Scientist: How does an antibody grip a surface where lysines crowd around a few hydrophobic side chains? The charges need partners or water, while the greasy parts favor burial. That is the problem on this AsnC/Lrp transcription regulator ligand binding domain-containing protein, from a marine metagenome.

The target is: MIGSGTITKFTIEEGGGQPEALVLVSADSSIDTSKVSLKLTKLNGIKKIYEITGQYDICVIIQAPTINEINVCIDDLRKISGVTDTNTVIILKTIS

The starting Fv is: VH: EVKLHQSGAELVNPGASVKISCKAPGYTFTNNVIEWVKQRPGHGLEWIGEISPKFGLINYNEKFKDKATFTADTSSNTAYMQLSSLTSDDSAVYYCAKGNFRYWGQGTTVTVSS VL: DIELTQSPSSMYASLGERVTITCKASQDVSDEFNWFQQKPGKSPKTLIYHTDNLLDGVPSRFSGSGSGQDYSLIISSLEFEDMGIYYCLQDYITSITFGGGTKLELK

Predicted starting complex, target first:
Amino acid sequence: MIGSGTITKFTIEEGGGQPEALVLVSADSSIDTSKVSLKLTKLNGIKKIYEITGQYDICVIIQAPTINEINVCIDDLRKISGVTDTNTVIILKTIS
Amino acid sequence: EVKLHQSGAELVNPGASVKISCKAPGYTFTNNVIEWVKQRPGHGLEWIGEISPKFGLINYNEKFKDKATFTADTSSNTAYMQLSSLTSDDSAVYYCAKGNFRYWGQGTTVTVSS
Amino acid sequence: DIELTQSPSSMYASLGERVTITCKASQDVSDEFNWFQQKPGKSPKTLIYHTDNLLDGVPSRFSGSGSGQDYSLIISSLEFEDMGIYYCLQDYITSITFGGGTKLELK
């Protein structure tokens, strides 16, 4: 069942949460980071965007009704011009 | 199948204003940017601009920044485009679209009388 | 201010024929390129996003290719339902622009 990659019904029960992912994004230094952030806001499933300091330039929180929709959003994010690197973290559980 | 529903055709006088509505399902409205497009025979398609209700972002094509005004009402899941100071050049079919143009409204025909 | 030059502006083709429509951008758009179809009296329908990705429900006879400034839409075997006008668009960082359209008619 789990090996198929299809829904193993993964219910996030607390807080009424949908599946979430956190993606750290490096932006091309020749492009204004805010322009890359603007492009990212156009993707389906973007919950929050932060322009950050350190190793990465942008942190994106993705939330969607299904894990498949999160994966589509992550794939589309990687195709955005100006995105040079990503580090994706799937949020297994939200504690609130 | 996501559907965008636009307001009906408009016949207006030169110099007037018109406001076109675009209604979307609630989940997809707040999580998407709404795009606005103008289509005239012989002039092709022109991007007017976009509004993100969720992020408070409005971005106009420079050519339309003095012509078009975008607003959104999240309580009714409706985006609006107002066109001001209408001339015959504003006679066109206007579309809304979302999901990076994956879903389009049915179009709203605006006719500016001479 | 990225201009898209779409070719041809119109064409006739026979059922079963391979059809290729091209679009050239005035600068490199890094594969940020989409194709959509519009039938008379109908709203546009997107076929392909990001150069070569088919939207769900689009027949597999449609494909896209290209890079840099040069992009193509291919219909491998034309069907009657494929008649209409085809448009390209780019959504590279600066702005969104459209090609002039290609009217595809049955020979």
């Amino acid at each position: 069942m789990i090996g198929s990659g299809t829904i193993t019904k993964f219910t996030i029960e607390e807080g009424g949460g949908q599946p979430e992912a956190l993606v750290l994004v490096s932006a091309d230094s020749s492009i204004d980071t805010s322009k890359v952030s603007l492009k990212l806001t156009k993707l389906n499933g973007i919950k929050k965007i932060y322009e950050i300091t350190g190793q990465y330039d942008i942190c994106v929180i993705i939330q969607a009704p299904t894990i498949n929709e999160i994966n589509v959003c992550i794939d589309d994010l990687r195709k955005i011009s100006g995105v040079t690197d990503t580090n994706t973290v799937i949020i297994l559980k939200t504690i609130s | 199948e996501v559907k965008l529903h636009q307001s009906g055709a408009e016949l207006v006088n030169p110099g007037a204003s018109v406001k076109i509505s675009c209604k979307a399902p609630g989940y997809t409205f707040t999580n998407n940017v709404i795009e606005w497009v103008k289509q005239r025979p012989g002039h092709g398609l022109e991007w007017i601009g976009e509004i993100s209700p969720k992020f408070g972002l409005i971005n106009y094509n420079e050519k339309f920044k003095d012509k078009a005004t975008f607003t959104a009402d999240t309580s009714s899941n409706t985006a609006y485009m107002q066109l001001s100071s209408l001339t015959s050049d504003d006679s066109a079919v206007y579309y809304c679209a979302k999901g990076n143009f994956r879903y389009w409204g049915q179009g709203t025909t605006v006719t500016v009388s001479s | 201010d990225i201009e898209l030059t779409q070719s041809p502006s119109s064409m006739y083709a026979s059922l079963g024929e391979r059809v290729t429509i091209t679009c050239k951008a005035s600068q490199d758009v890094s594969d940020e390129f989409n194709w959509f179809q519009q039938k008379p009296g109908k709203s546009p329908k997107t076929l392909i996003y990001h150069t070569d990705n088919l939207l769900d429900g689009v027949p597999s006879r449609f494909s896209g290719s290209g890079s840099g400034q040069d992009y193509s839409l291919i219909i491998s075997s034309l069907e009657f339902e494929d008649m209409g006008i085809y448009y390209c668009l780019q959504d590279y960082i600066t702005s969104i622009t459209f090609g002039g359209g290609t009217k595809l008619e049955l020979k």

Colleague: All structures here are computed, and every effect on binding is a judgment from a model's rating of the interface, not a measurement. H: and L: mark the heavy and light chains, each numbered sequentially, and unprefixed residues are the target's.

At the start, H:E35 and H:E50 form salt bridges with K42 on a target helix, while L:E32 and L:D91 pair with K39. H:F55 rests against T41, I46 and K47.

Scientist: The first step combines H:L57P in CDR-H2 with L:Y92M in CDR-L3. What happens?

Colleague: The pair is predicted to be damaging. H:L57 lies against L38 and L:Y92 against S81, but the variant has no reliable pose. Proline may strain its loop, or methionine may replace the ring poorly; the two effects cannot be separated.

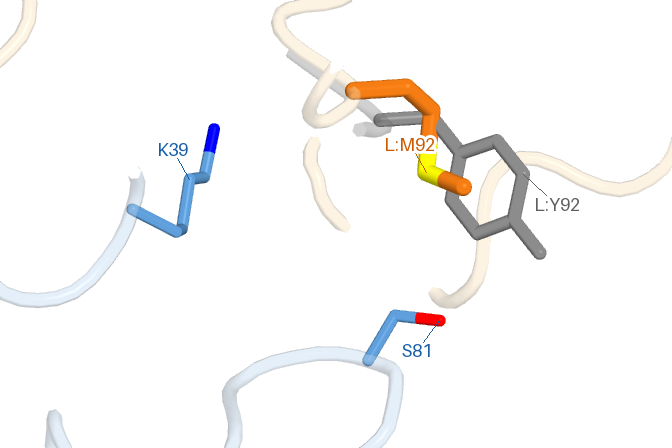
L:Y92M beside K39 and S81, with the old side chain gray, the new one orange and target residues blue. Each close-up shows one of several predicted models, with close polar atoms joined by dashes; only those that persist from model to model count as bonds in the text.

Scientist: What about L:Y49R, in the framework?

Colleague: Predicted affinity is higher, and this becomes the running best. The tyrosine only grazes K79, and the arginine makes no lasting contact. Elsewhere, H:N31 gains a hydrogen bond to N44 and H:N100 one to the K42 backbone, so the benefit may be indirect.

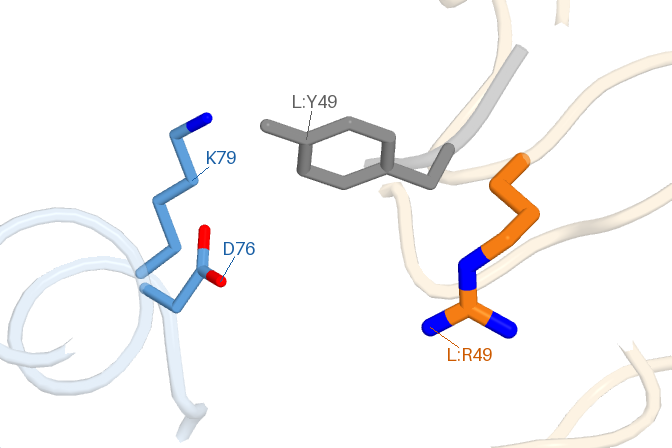
L:Y49R with target residues D76 and K79.

Scientist: And H:N31K with H:V33G, both in CDR-H1?

Colleague: Together they are predicted to be severely damaging. H:N31 hydrogen-bonds to N44 and the K42 backbone, and both original residues pack against K42. The variant cannot be placed with confidence. Adding positive charge near a lysine and stripping away a supporting side chain could each contribute.

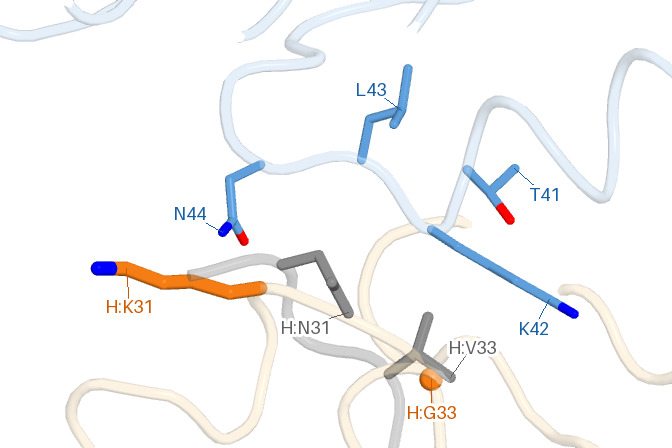
H:N31K and H:V33G with T41, K42, L43 and N44.

Scientist: How does H:N31V fare alone?

Colleague: It lowers predicted affinity. Valine lacks the hydrogen-bonding amide and keeps no steady hold on K42 or N44. H:N100 also loses its bond, and H:F29 leaves A64 and E69. A new bond from H:K54 to the K47 backbone apparently cannot compensate.

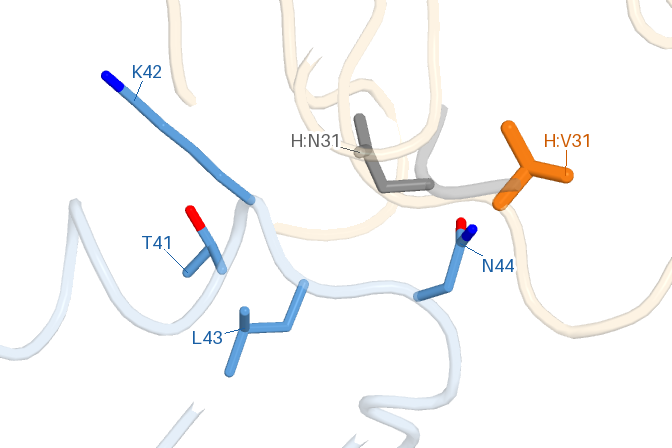
H:N31V with T41, K42, L43 and N44.

Scientist: Does L:T94V, in CDR-L3, make a difference?

Colleague: It is predicted to be damaging. Threonine packs against L38, whereas valine lies against K35, and the bond from H:N31 to N44 disappears. The side chains are similar in shape, so the hydroxyl may help position the loop.

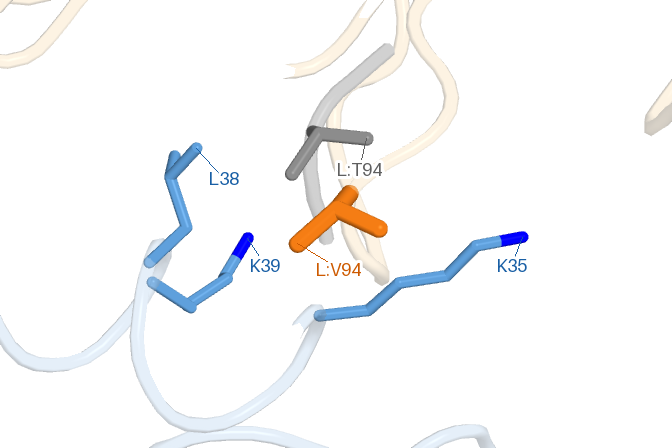
L:T94V with K35, L38 and K39.

Scientist: What does its neighbor's edit, L:I93D, do?

Colleague: Predicted affinity is much higher, making this the running best. Isoleucine's packing on I31 and K35 gives way to a hydrogen bond from the aspartate's backbone to K39. The pose shifts: H:V33 and H:E50 settle against L38, H:S52 bonds to T41, and H:F29 leaves A64, P65 and E69. An acid plausibly suits these lysine-rich surroundings, but it forms no salt bridge, so the gain may come from the new seating.

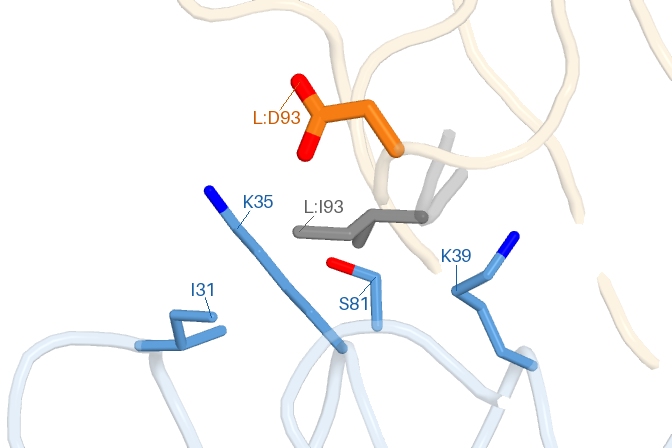
L:I93D with I31, K35, K39 and S81.

Scientist: Next come L:S30N in CDR-L1 and L:D91L in CDR-L3.

Colleague: That combination is predicted to be advantageous and is carried forward. L:S30 has no stable contact, and asparagine just brushes K79. By now L:D91 holds K39 only through its backbone, which leucine can do too. The contacts do not explain the gain, and neither edit can take the credit alone.

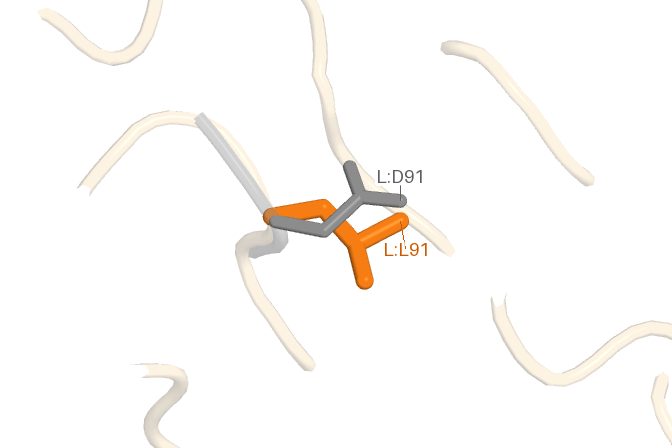
L:D91L, with no target residue near enough to be drawn.

Scientist: What comes of H:F55E, in CDR-H2?

Colleague: Predicted affinity falls sharply. The phenylalanine now covers T41, I46, K48 and I49, and with glutamate no dependable pose emerges. Despite the nearby lysines, this patch seems to need a broad nonpolar face, which a carboxylate cannot offer.

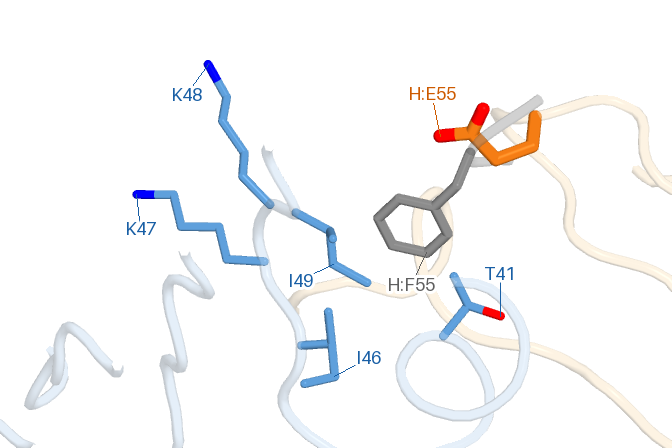
H:F55E with T41, I46, K47, K48 and I49.

Scientist: And H:E35P, at the end of CDR-H1?

Colleague: It is predicted to be highly damaging. The salt bridge to K42 goes, and proline has no steady contact. The pose moves, bringing H:Y27 to P65 and H:N31 to G45 while pulling H:V33 and H:E50 off L38. Both the missing charge and proline's backbone constraint could matter.

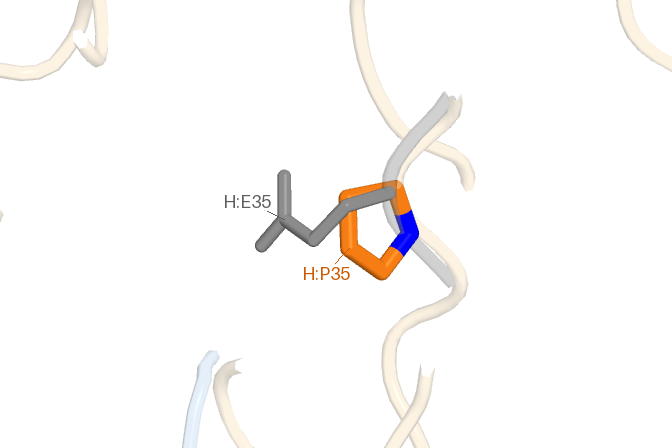
H:E35P, with the old binder laid onto the new pose and no target residue near enough to be drawn.

Scientist: How about L:Y92L?

Colleague: Much lower predicted affinity follows. Yet leucine keeps tyrosine's backbone bond to K39 and its packing on S81, and H:F55 even adds contact with K47. The contacts leave this unexplained; perhaps the tyrosine helps shape the loop.

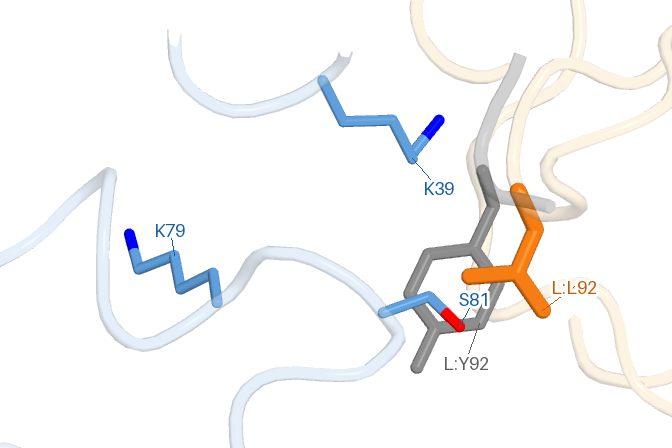
L:Y92L with K39, K79 and S81.

Scientist: What is the call on H:S52F, in CDR-H2?

Colleague: It is predicted to be very damaging. Serine fits against L38 and hydrogen-bonds to T41, while the phenylalanine variant has no trustworthy pose. The ring cannot make that bond and is probably too large for the space.

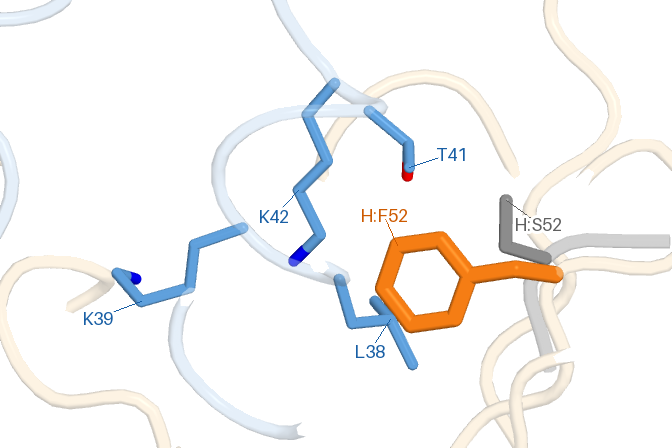
H:S52F laid onto the earlier design's pose, with L38, K39, T41 and K42.

Scientist: Suppose the step is H:F55Y with H:I58L, in that same loop?

Colleague: Predicted affinity is lower. Tyrosine retains T41 but loses phenylalanine's contacts with I46, K48 and I49. Either residue at H:58 merely skims L38. The added hydroxyl may suit the patch poorly, though this pairing does not isolate it.

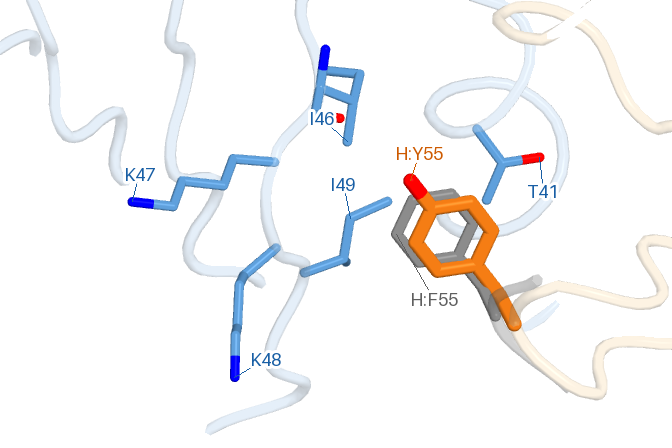
H:F55Y with T41, I46, K47, K48 and I49.

Scientist: And H:T30D in CDR-H1, with L:D52N in CDR-L2?

Colleague: These are predicted to be tolerated, with about the same result, so the running best stays. H:T30 lightly touches T41, L43 and N44, and aspartate makes no persistent contact. Neither residue at L:52 engages the target. Both positions appear peripheral.

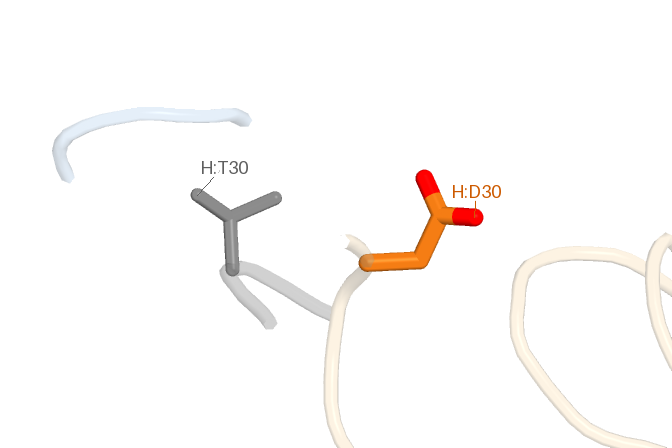
H:T30D, with the old binder laid onto the new pose and no target residue near enough to be drawn.

Scientist: What does L:Y92E bring?

Colleague: A large drop in predicted affinity. Glutamate keeps the backbone bond to K39, adds a salt bridge to it and hydrogen-bonds to S81. However, H:V33 and H:E50 lose L38, and H:S52 loses T41, as H:F29 meets N44, A64 and P65. Attractive local chemistry seems to come at the expense of the wider fit.

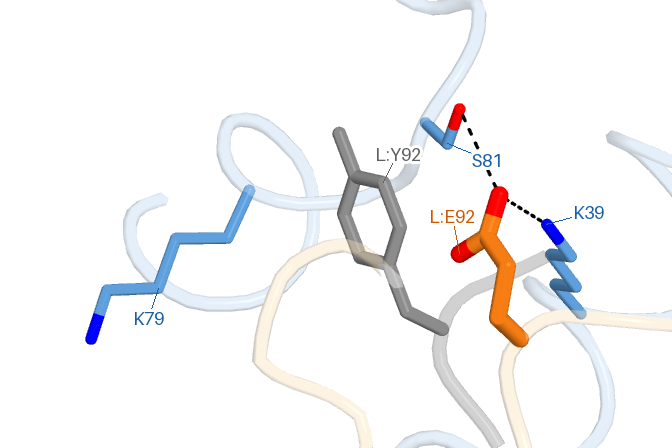
L:Y92E with K39, K79 and S81.

Scientist: And L:Y92I?

Colleague: That edit is predicted to be strongly damaging. The backbone bond to K39 is lost, and isoleucine only glances off K39, K79, I80 and S81. Leucine, glutamate and isoleucine all lack tyrosine's ring and hydroxyl, which suggests that one or both matter here.

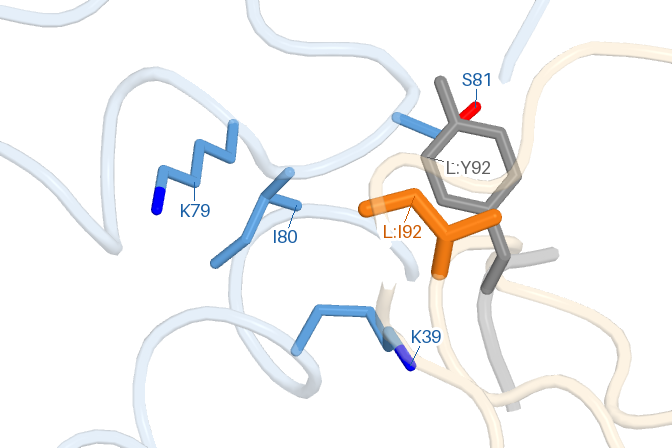
L:Y92I with K39, K79, I80 and S81.

Scientist: What if H:N31V is paired with H:F55I?

Colleague: Predicted affinity is far lower. The pose shifts, with H:31 trading K42 for I46 and K47, and isoleucine keeping only T41 of the ring's partners. L:E32 pairs with K39 and L:N30 reaches S81, but H:V33 and H:E50 leave L38 and the H:S52 bond breaks. H:N31V is already unfavorable in an earlier design, so isoleucine's share is uncertain.

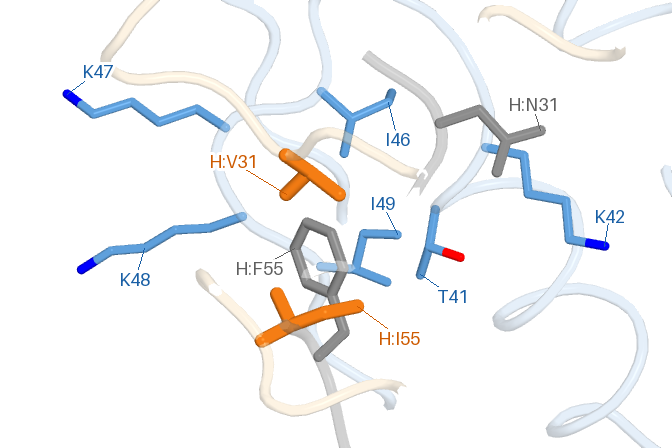
H:F55I and H:N31V with T41, K42, I46, K47, K48 and I49.

Scientist: How do H:N31G and H:E35D fare together?

Colleague: They are predicted to be heavily damaging. Glycine gives up the packing on K42 and hardly touches T41, L43 and I46. Aspartate keeps the charge but loses the K42 salt bridge, perhaps because it is shorter. In the shifted pose L:E32 pairs with K39, while H:V33 loses L38, H:S52 loses T41 and H:N59 loses K35. Either edit could be responsible.

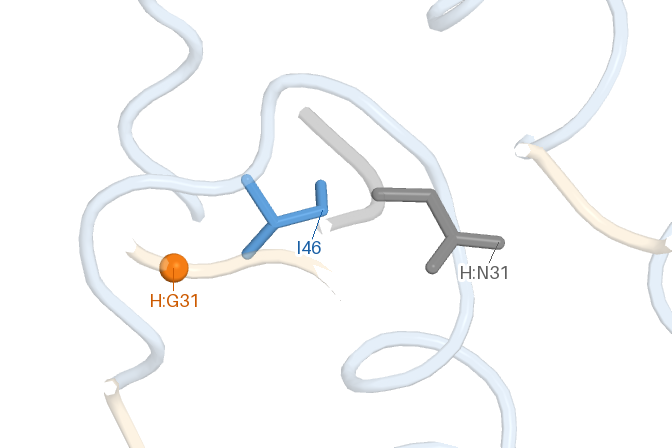
H:N31G near I46, with the old binder laid onto the new pose.

Scientist: Which design is best overall?

Colleague: The one carrying L:Y49R, L:I93D, L:S30N and L:D91L, with the heavy chain unchanged. Its modelled interface is confident, and its predicted affinity is much higher than at the start.

Its sequence is: VH: EVKLHQSGAELVNPGASVKISCKAPGYTFTNNVIEWVKQRPGHGLEWIGEISPKFGLINYNEKFKDKATFTADTSSNTAYMQLSSLTSDDSAVYYCAKGNFRYWGQGTTVTVSS VL: DIELTQSPSSMYASLGERVTITCKASQDVNDEFNWFQQKPGKSPKTLIRHTDNLLDGVPSRFSGSGSGQDYSLIISSLEFEDMGIYYCLQLYDTSITFGGGTKLELK

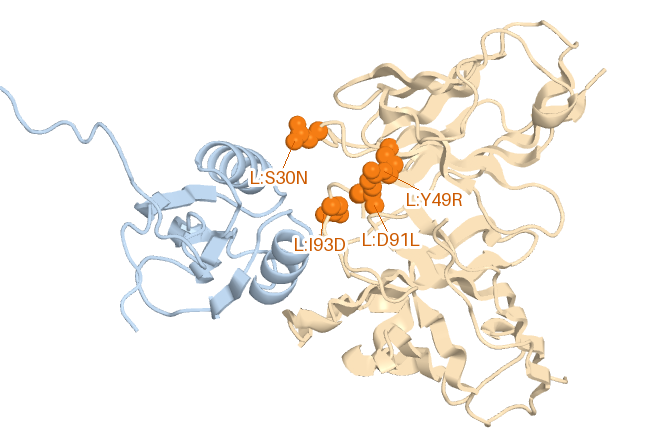
The whole final complex, with the target pale blue, the binder pale orange and side chains that differ from the start as orange spheres.

Scientist: So what does this target want from a binder?

Colleague: The predictions favor meeting its two central lysines differently. K42 takes salt bridges from glutamates at H:35 and H:50, with H:N31 and H:V33 packed alongside. K39 takes backbone hydrogen bonds from L:91 through L:93, in a loop that does best with tyrosine at L:92, aspartate at L:93 and threonine at L:94.

They also favor covering L38 with H:V33, H:E50 and H:L57, keeping a small hydrogen-bonding serine at H:52 for T41, and laying a phenylalanine at H:55 across I46 and I49.

They disfavor bulk at H:52, charge at H:55, proline at H:35, and aliphatic or acidic replacements for L:Y92. Above all, they argue against chasing an extra salt bridge to K39 when it costs the fit around L38 and T41.